# Shaping a nanobody against the phosphocarrier protein HPr

The target is HPr from Eubacteriales: MLTKTFTIQFPEGLHARPASELTKVCQKFKSEVVLEKSERTVNPKSIIGILSLGATKGDAITVTTEGEDEQEAMLAIEAFMHKTEI

The starting binder is a nanobody: QVQLQESGGGLVQAGGSLRLSCAASGGTVSSYDMGWFRQAPGKEREFVAASLARNGRTYYADSVRGRFTISRDNAKNTVYLEMNSLKPEDTAVYYCAAEDPSSARSPSTEPLLFWGQGTQVTVSS

Modelled complex:
């Protein structure tokens, strides 16, 4: 199980376009993925789930990956989180 | 399984209004996170609005904020999208979607969205 915290870099937060791309990234992997903001946790393989976080630029998002490809999943999510635009 | 049917699309002049309906069967809308999406020709399907089951919060794409309103009528098992001040760029096929919030909290490799068939909205200038 891997856990890392990222700061949202997208100027308008995890709105529909970056949310759709994050869903696609997470769906490539067999590992379970959890996003957490404050006390709310969601499955990022769901775009409605991601949108429900209400994440904006500068918000801290904690990502947890657990499964056989958990390292690959975390690396892909990390690469996504470092983007500033889609 | 929940099934969704959109209606209320049509042709309207810029500045006009339409209300889309999404009638559900085989499930209760109050139990689902509900969303509206749209797809214009040659573009990817994009998020428009969401209404979450658990806390009633709504979210809107920036391009529609202040013009569109998502709402629910649980007695009619229906979700609405009220569209005001329509622009030609709002022209698209509009889709209703439902997602079981328990699947968003469960360990899962493939979350499930249920989609309607879509309704065409055309805004003329």
């Amino acid at each position: 199980m891997l856990t890392k915290t990222f700061t949202i870099q997208f100027p308008e937060g995890l709105h529909a376009r970056p949310a759709s791309e994050l869903t696609k990234v997470c769906q490539k992997f067999k590992s379970e993925v959890v996003l957490e903001k404050s006390e709310r946790t969601v499955n990022p393989k769901s775009i409605i789930g991601i949108l429900s976080l209400g994440a904006t630029k500068g918000d801290a998002i904690t990502v947890t990956t657990e499964g056989e490809d958990e390292q690959e999943a975390m690396l892909a999510i990390e690469a996504f989180m470092h983007k500033t635009e889609i | 399984q929940v099934q969704l049917q959109e209606s209320g699309g049509g042709l309207v002049q810029a500045g006009g209004s339409l209300r889309l309906s999404c009638a559900a069967s085989g499930g209760t809308v109050s139990s689902y996170d509900m969303g509206w999406f749209r797809q214009a020709p040659g573009k990817e399907r994009e998020f428009v609005a969401a209404s979450l089951a658990r806390n009633g919060r709504t979210y809107y794409a920036d391009s529609v904020r202040g013009r569109f309103t998502i709402s629910r009528d649980n007695a009619k098992n229906t979700v609405y999208l009220e569209m005001n001040s329509l622009k030609p760029e709002d022209t698209a096929v509009y889709y209703c979607a439902a997602e079981d919030p328990s699947s968003a909290r469960s360990p899962s490799t493939e979350p499930l969205l249920f989609w309607g068939q879509g309704t065409q909205v055309t805004v003329s200038s």

Residues are numbered sequentially along each chain, without an antibody numbering scheme. Every structure and outcome here is computed, and none has been confirmed by experiment.

The site centres on the target's S46 and the helical residues I47, I48, L51 and S52. The binder's framework F37 meets I47, and F47 meets A16 and L51. D33 in CDR1 lies against I48, L52 and Y59 in CDR2 cover S52 and L51, and CDR3 reaches K45, S46 and I48. Each mutant is built on and compared with the reference, the best design up to that point.

## 1. L52R

With L52R, the binder likely ranks alongside the reference, which stays. In CDR2, leucine rests against the target's S52, whereas arginine only grazes N43 and S46 in a shifted pose. The leucine contact seems replaceable here.

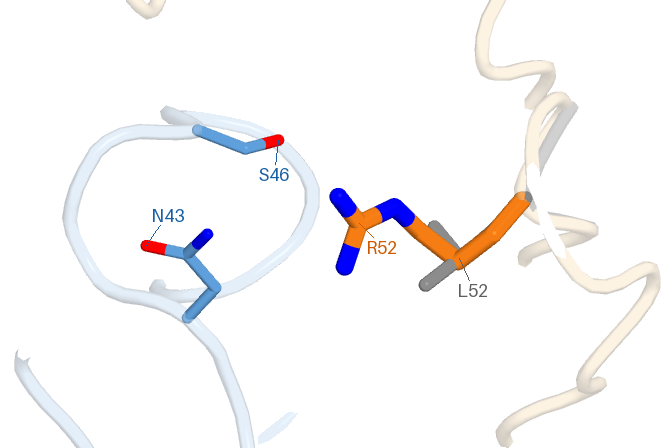
L52R near target N43 and S46, with the old binder laid onto the new pose (old side chain gray, new orange, target residues blue). Each close-up shows one of several predicted models, with close polar atoms joined by dashes; the text follows the consensus of the predictions, so the two can differ.

## 2. G35S, P107Q, P111A

For binding, G35S, P107Q and P111A together are predicted to be neutral. Serine in CDR1 brushes the target's I48, as glycine does. In CDR3, Q107 leans more fully on the target's E32, while A111 loses proline's contact with K45 and S46. The binder's E44 gains a salt bridge to K24. Gains and losses may cancel, and the reference is unchanged.

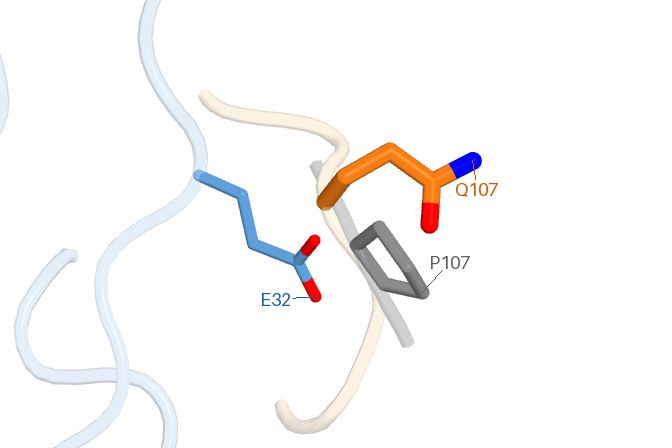
P107Q beside target E32.

## 3. G35R

For G35R, the predicted strength of binding shrinks, so the mutant is dropped. Glycine sits just within reach of the target's I48, and with arginine the complex cannot be placed reliably. A long, charged side chain probably lacks room beside this hydrophobic residue.

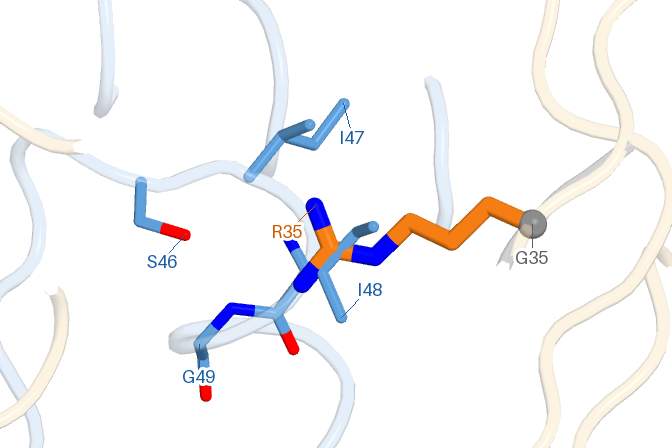
G35R laid onto the earlier pose, near target S46 to G49.

## 4. G35Y

With G35Y, the binder likely ranks below the reference, which stands. Glycine's light contact with the target's I48 again gives way to an uncertain pose. Tyrosine is uncharged and the smaller serine was tolerated, so bulk looks like the shared problem.

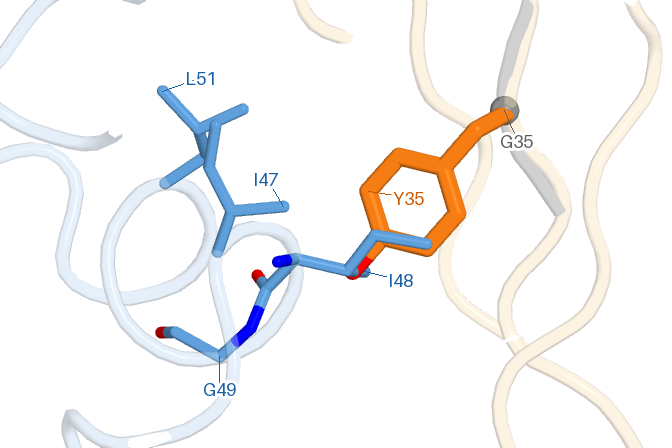
G35Y laid onto the earlier pose, near target I47, I48, G49 and L51.

## 5. E99D, S108P

E99D with S108P is expected to be neutral for binding, and the pair is not kept. The pose shifts, but the shorter acid in CDR3 still hydrogen-bonds to the target's S46 and lies against S46 and I48. Proline gives up serine's faint contacts with E32, N43 and K45, apparently at little cost.

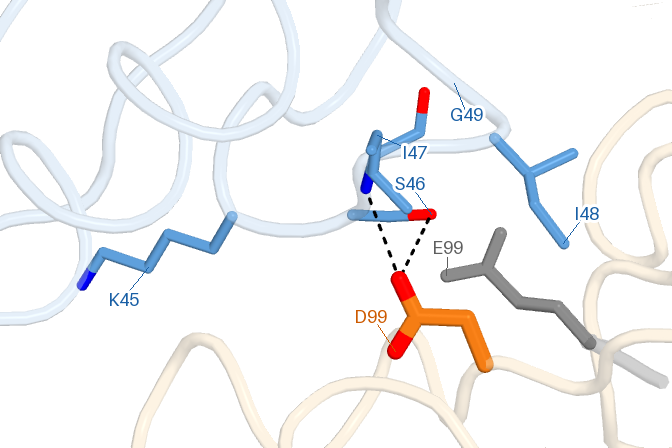
E99D beside target K45 to G49.

## 6. S103D

For S103D, the modelled strength of binding persists, and the reference stays. This CDR3 serine skims the target's N43, while aspartate finds no lasting partner. So marginal a contact probably contributes little.

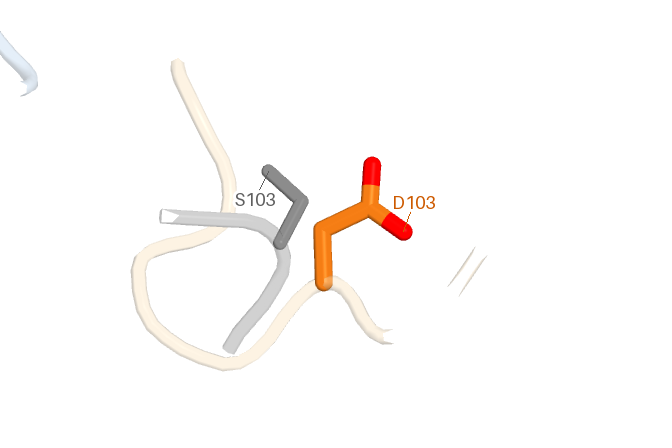
S103D with the old binder laid onto the new pose, and no target residue close enough to draw.

## 7. S103T, A104I

With S103T and A104I, the binder likely ranks above the reference, and this mutant replaces it. T103 skims the target's N43 much as serine does. I104 reaches T41 on a target strand, where alanine has no steady contact. As the pose shifts, the binder's E44 forms a salt bridge with K24, Y59 hydrogen-bonds to the backbone of L51, and R105 settles against E32. The larger hydrophobic side chain plausibly anchors CDR3, though neither substitution is tested alone.

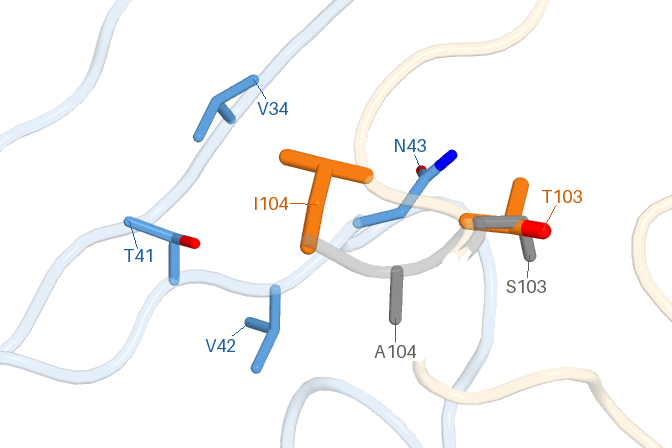
A104I and S103T near target V34 and T41 to N43, with the old binder laid onto the new pose.

## 8. L112I

L112I is predicted to be neutral for binding and is not adopted. In CDR3, leucine lies across the target's N43, K45 and S46, while isoleucine holds none of them steadily. The binder takes a different pose, so the tie says little about what those contacts are worth.

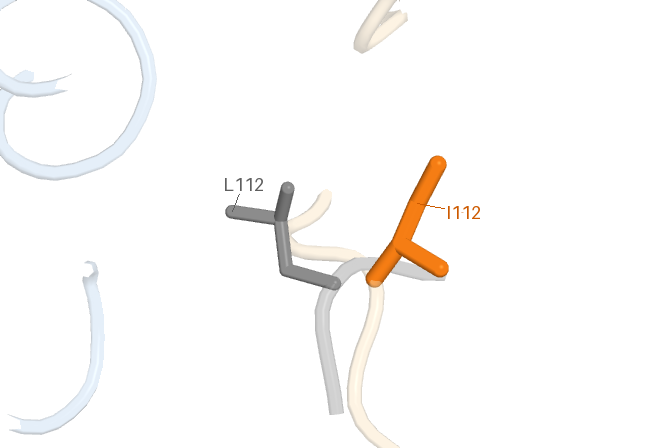
L112I with the old binder laid onto the new pose, and no target residue close enough to draw.

## 9. D33I

For D33I, the predicted strength of binding shrinks sharply, and the reference holds. Aspartate lies against the target's I48, and isoleucine yields no trustworthy pose. A hydrophobic partner might seem a natural match for I48, but aspartate's shape or polarity may matter more.

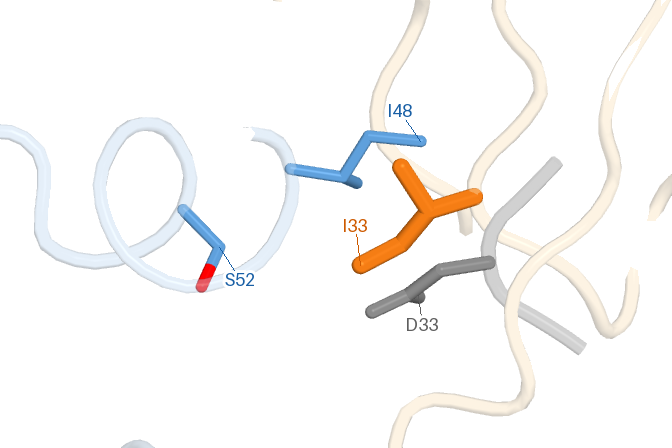
D33I near target I48 and S52.

## 10. D33T, A50G, L113M

With D33T, A50G and L113M, the binder likely ranks below the reference, which stays. All three original residues border the target's I48: D33 closely, A50 in CDR2 and L113 in CDR3 lightly. The mutant's pose is unresolved. Losing D33 is a plausible cause, given D33I, but the effects cannot be separated.

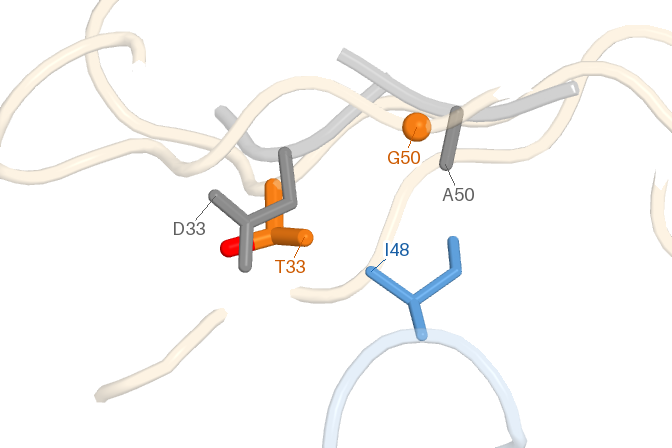
D33T and A50G near target I48.

## 11. S108E

S108E is predicted to be detrimental to binding and is discarded. Serine grazes the target's K30 and K45, and glutamate leaves the pose in doubt. Those lysines might welcome an acid, but the target's E32 and E66 are also nearby and could repel it.

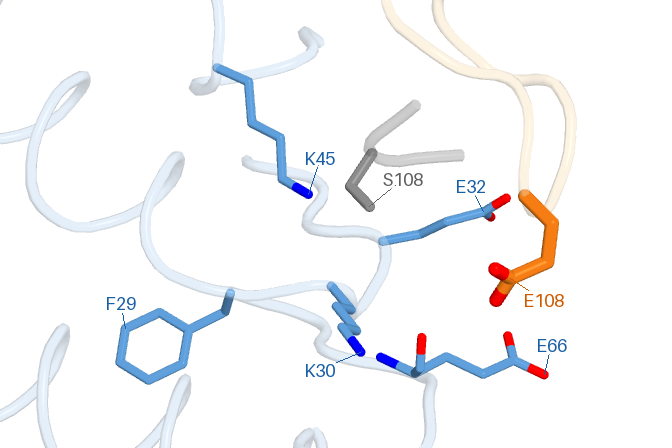
S108E laid onto the earlier pose, near target K30, E32, K45 and E66.

## 12. Y59W, I104W, S108Y

For Y59W, I104W and S108Y together, the modelled strength of binding shrinks, so the reference remains. Y59 covers the target's L51 and S52 and hydrogen-bonds to the L51 backbone, I104 rests on T41, and S108 grazes K30 and K45. With all three enlarged, no reliable complex emerges. Crowding at one or more positions is a reasonable guess.

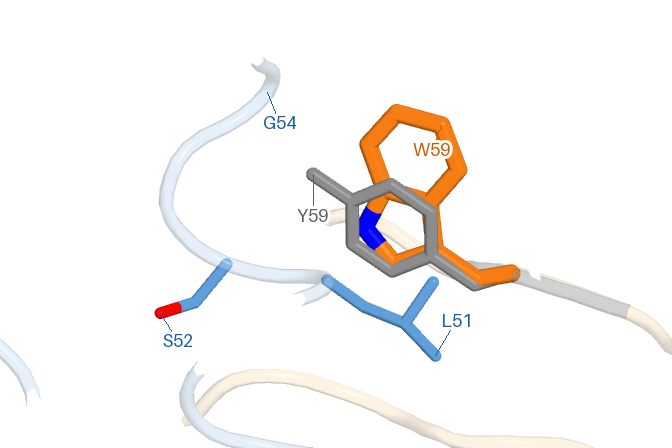
Y59W laid onto the earlier pose, near target L51, S52 and G54.

## 13. E99R

With E99R, the binder likely ranks above the reference and takes its place. Glutamate's hydrogen bond to the target's S46 is exchanged for arginine's contact with I48 and G49, while the binder's R105 leaves E32 and V34. Arginine's long aliphatic stem may suit the helix surface better than either acid tried here. This single substitution suggests that the hydrogen bond is dispensable.

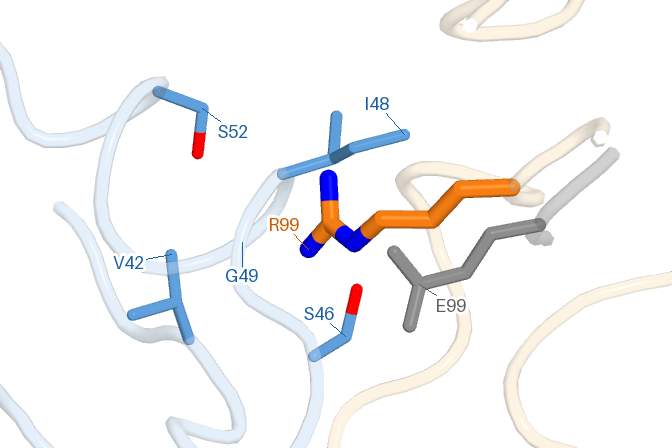
E99R near target S46, I48, G49 and S52.

## 14. R99E, I104A, L112R

R99E, I104A and L112R together are predicted to be strongly detrimental, and the reference is retained. E99 trades the target's I48 and G49 for the S46 hydrogen bond. A104 only skims T41 to N43, and R112 loses leucine's hold on N43, K45 and S46. In the shifted pose, the binder's R105 and S108 gain backbone hydrogen bonds to T41 and N43, and T109 meets E32, but Y59 loses its bond to L51. The new polar contacts seem a poor exchange for the lost packing.

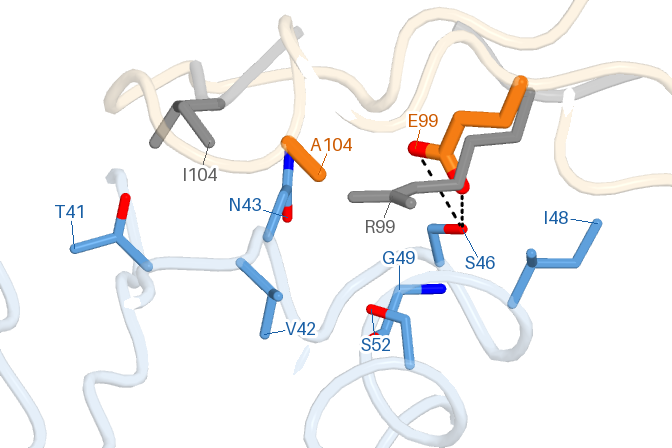
R99E and I104A near target T41 to N43, S46, I48 and G49.

## 15. S31T, Y59F, S108P

For S31T, Y59F and S108P together, the predicted strength of binding grows, making this mutant the reference. Phenylalanine keeps the ring against the target's L51 but lacks the hydroxyl that bonds to its backbone. Neither position 31 in CDR1 nor 108 in CDR3 contacts the target steadily, before or after. Proline might stiffen the loop, but the contacts do not explain the gain.

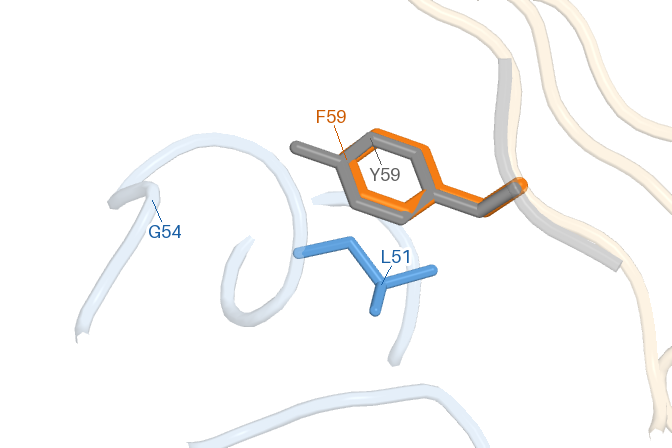
Y59F near target L51 and G54.

## 16. R57Q

With R57Q, the binder likely ranks above the reference, and the substitution is carried forward. In CDR2, arginine just brushes the target's G54, and glutamine has no stable contact. R57 lies near the target's R40 in the starting design, so removing its charge may ease repulsion, although the immediate contacts do not show this.

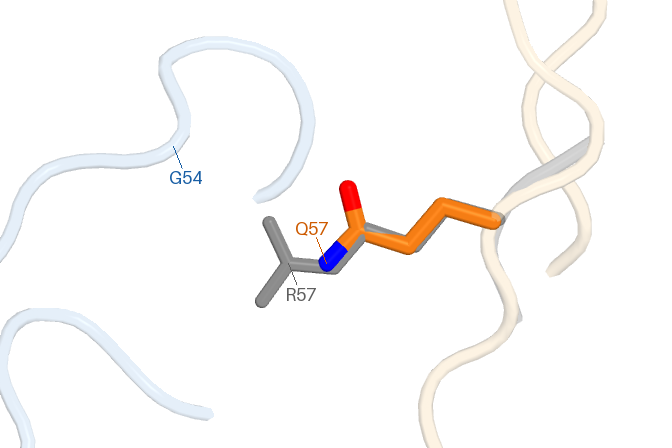
R57Q near target G54.

## 17. L52V, R54F, L113K

L52V, R54F and L113K together are expected to be highly detrimental to binding and are not kept. V52 still meets the target's S52. In CDR2, R54 lies against the target's R40 despite their like charges and hydrogen-bonds to the S52 backbone, whereas phenylalanine only grazes R40. K113 loses leucine's light contact with S46 and I48.

Elsewhere, the binder's P111 and L112 gain contact with S46 and I48, respectively, but R99 leaves I48, and I104 loses V34 and its backbone hydrogen bond to N43. The damage appears to spread across both loops.

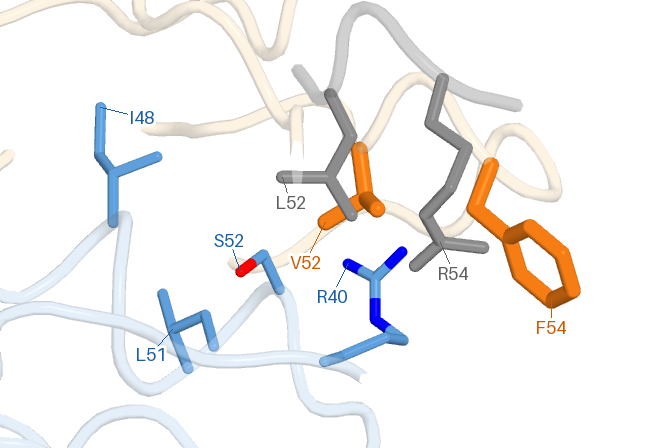
R54F and L52V near target R40, I48, L51 and S52.

## 18. R54Q, R105E

For R54Q with R105E, the modelled strength of binding shrinks greatly, and the reference stands. Q54 hydrogen-bonds to the target's R40 but loses the bond to the S52 backbone. R105 rests against the target's E32, while glutamate, possibly repelled, only brushes T41. The binder's I104 again loses V34 and N43, and L112 leaves N43. Either arginine could be the important one.

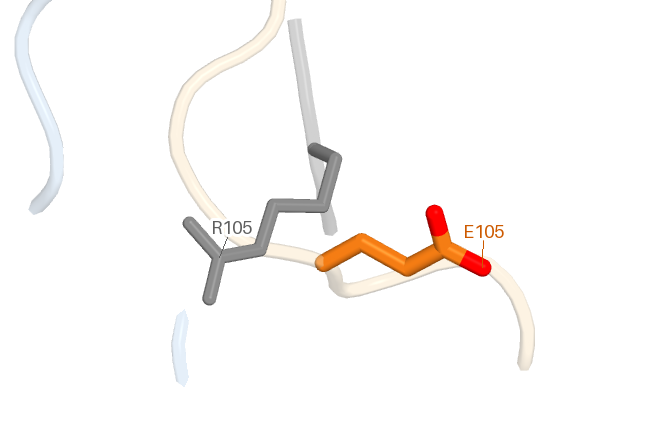
R105E with the old binder laid onto the new pose, and no target residue close enough to draw.

## 19. G35E

With G35E, the binder likely ranks far below the reference, which stays. Glycine lightly touches the target's I48, and glutamate gives no dependable pose. As with arginine and tyrosine, space is probably short, and burying an acid may add to the cost.

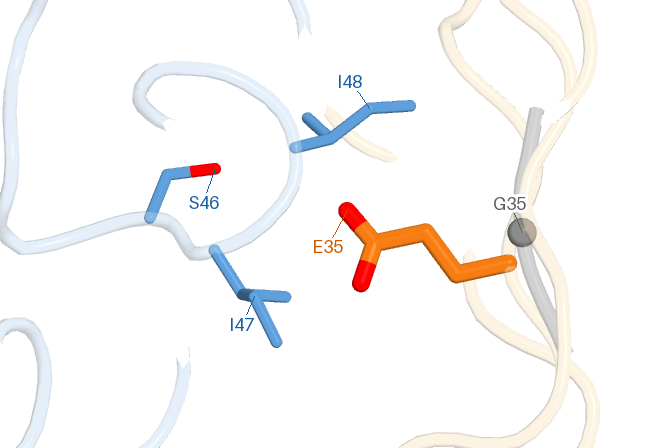
G35E near target S46, I47 and I48.

## The best design and what the predictions favor

The best design is mutant 16, carrying S31T, R57Q, Y59F, E99R, S103T, A104I and S108P. It is predicted to bind far better than the start, with a confidently modelled interface.

Its sequence is: QVQLQESGGGLVQAGGSLRLSCAASGGTVSTYDMGWFRQAPGKEREFVAASLARNGQTFYADSVRGRFTISRDNAKNTVYLEMNSLKPEDTAVYYCAARDPSTIRSPPTEPLLFWGQGTQVTVSS

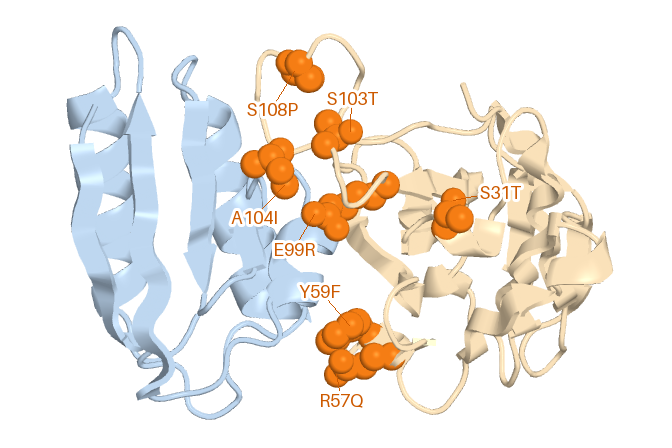
The final complex, with the target pale blue, the binder pale orange and side chains that differ from the start as orange spheres.

The predictions favor covering the target's hydrophobic A16, I47, I48 and L51 with the binder's aromatic F37, F47 and F59. Around I48, they favor aspartate at 33, arginine over an acid at 99, and a very small residue at 35.

Along the target's strands and adjoining loop, the favored design places hydrophobic I104 against V34 and T41, with a backbone hydrogen bond to N43, and L112 across N43, K45 and S46. Its R54 bonds to the S52 backbone and its R105 meets E32, though neither is tested alone. At the edge, the binder's D62 pairs with R17, and glutamine is preferred to arginine at 57.

The changes to avoid, on these predictions, are large side chains at 35, replacing D33 with a branched residue, glutamate at 108, and enlarging 59, 104 and 108 together.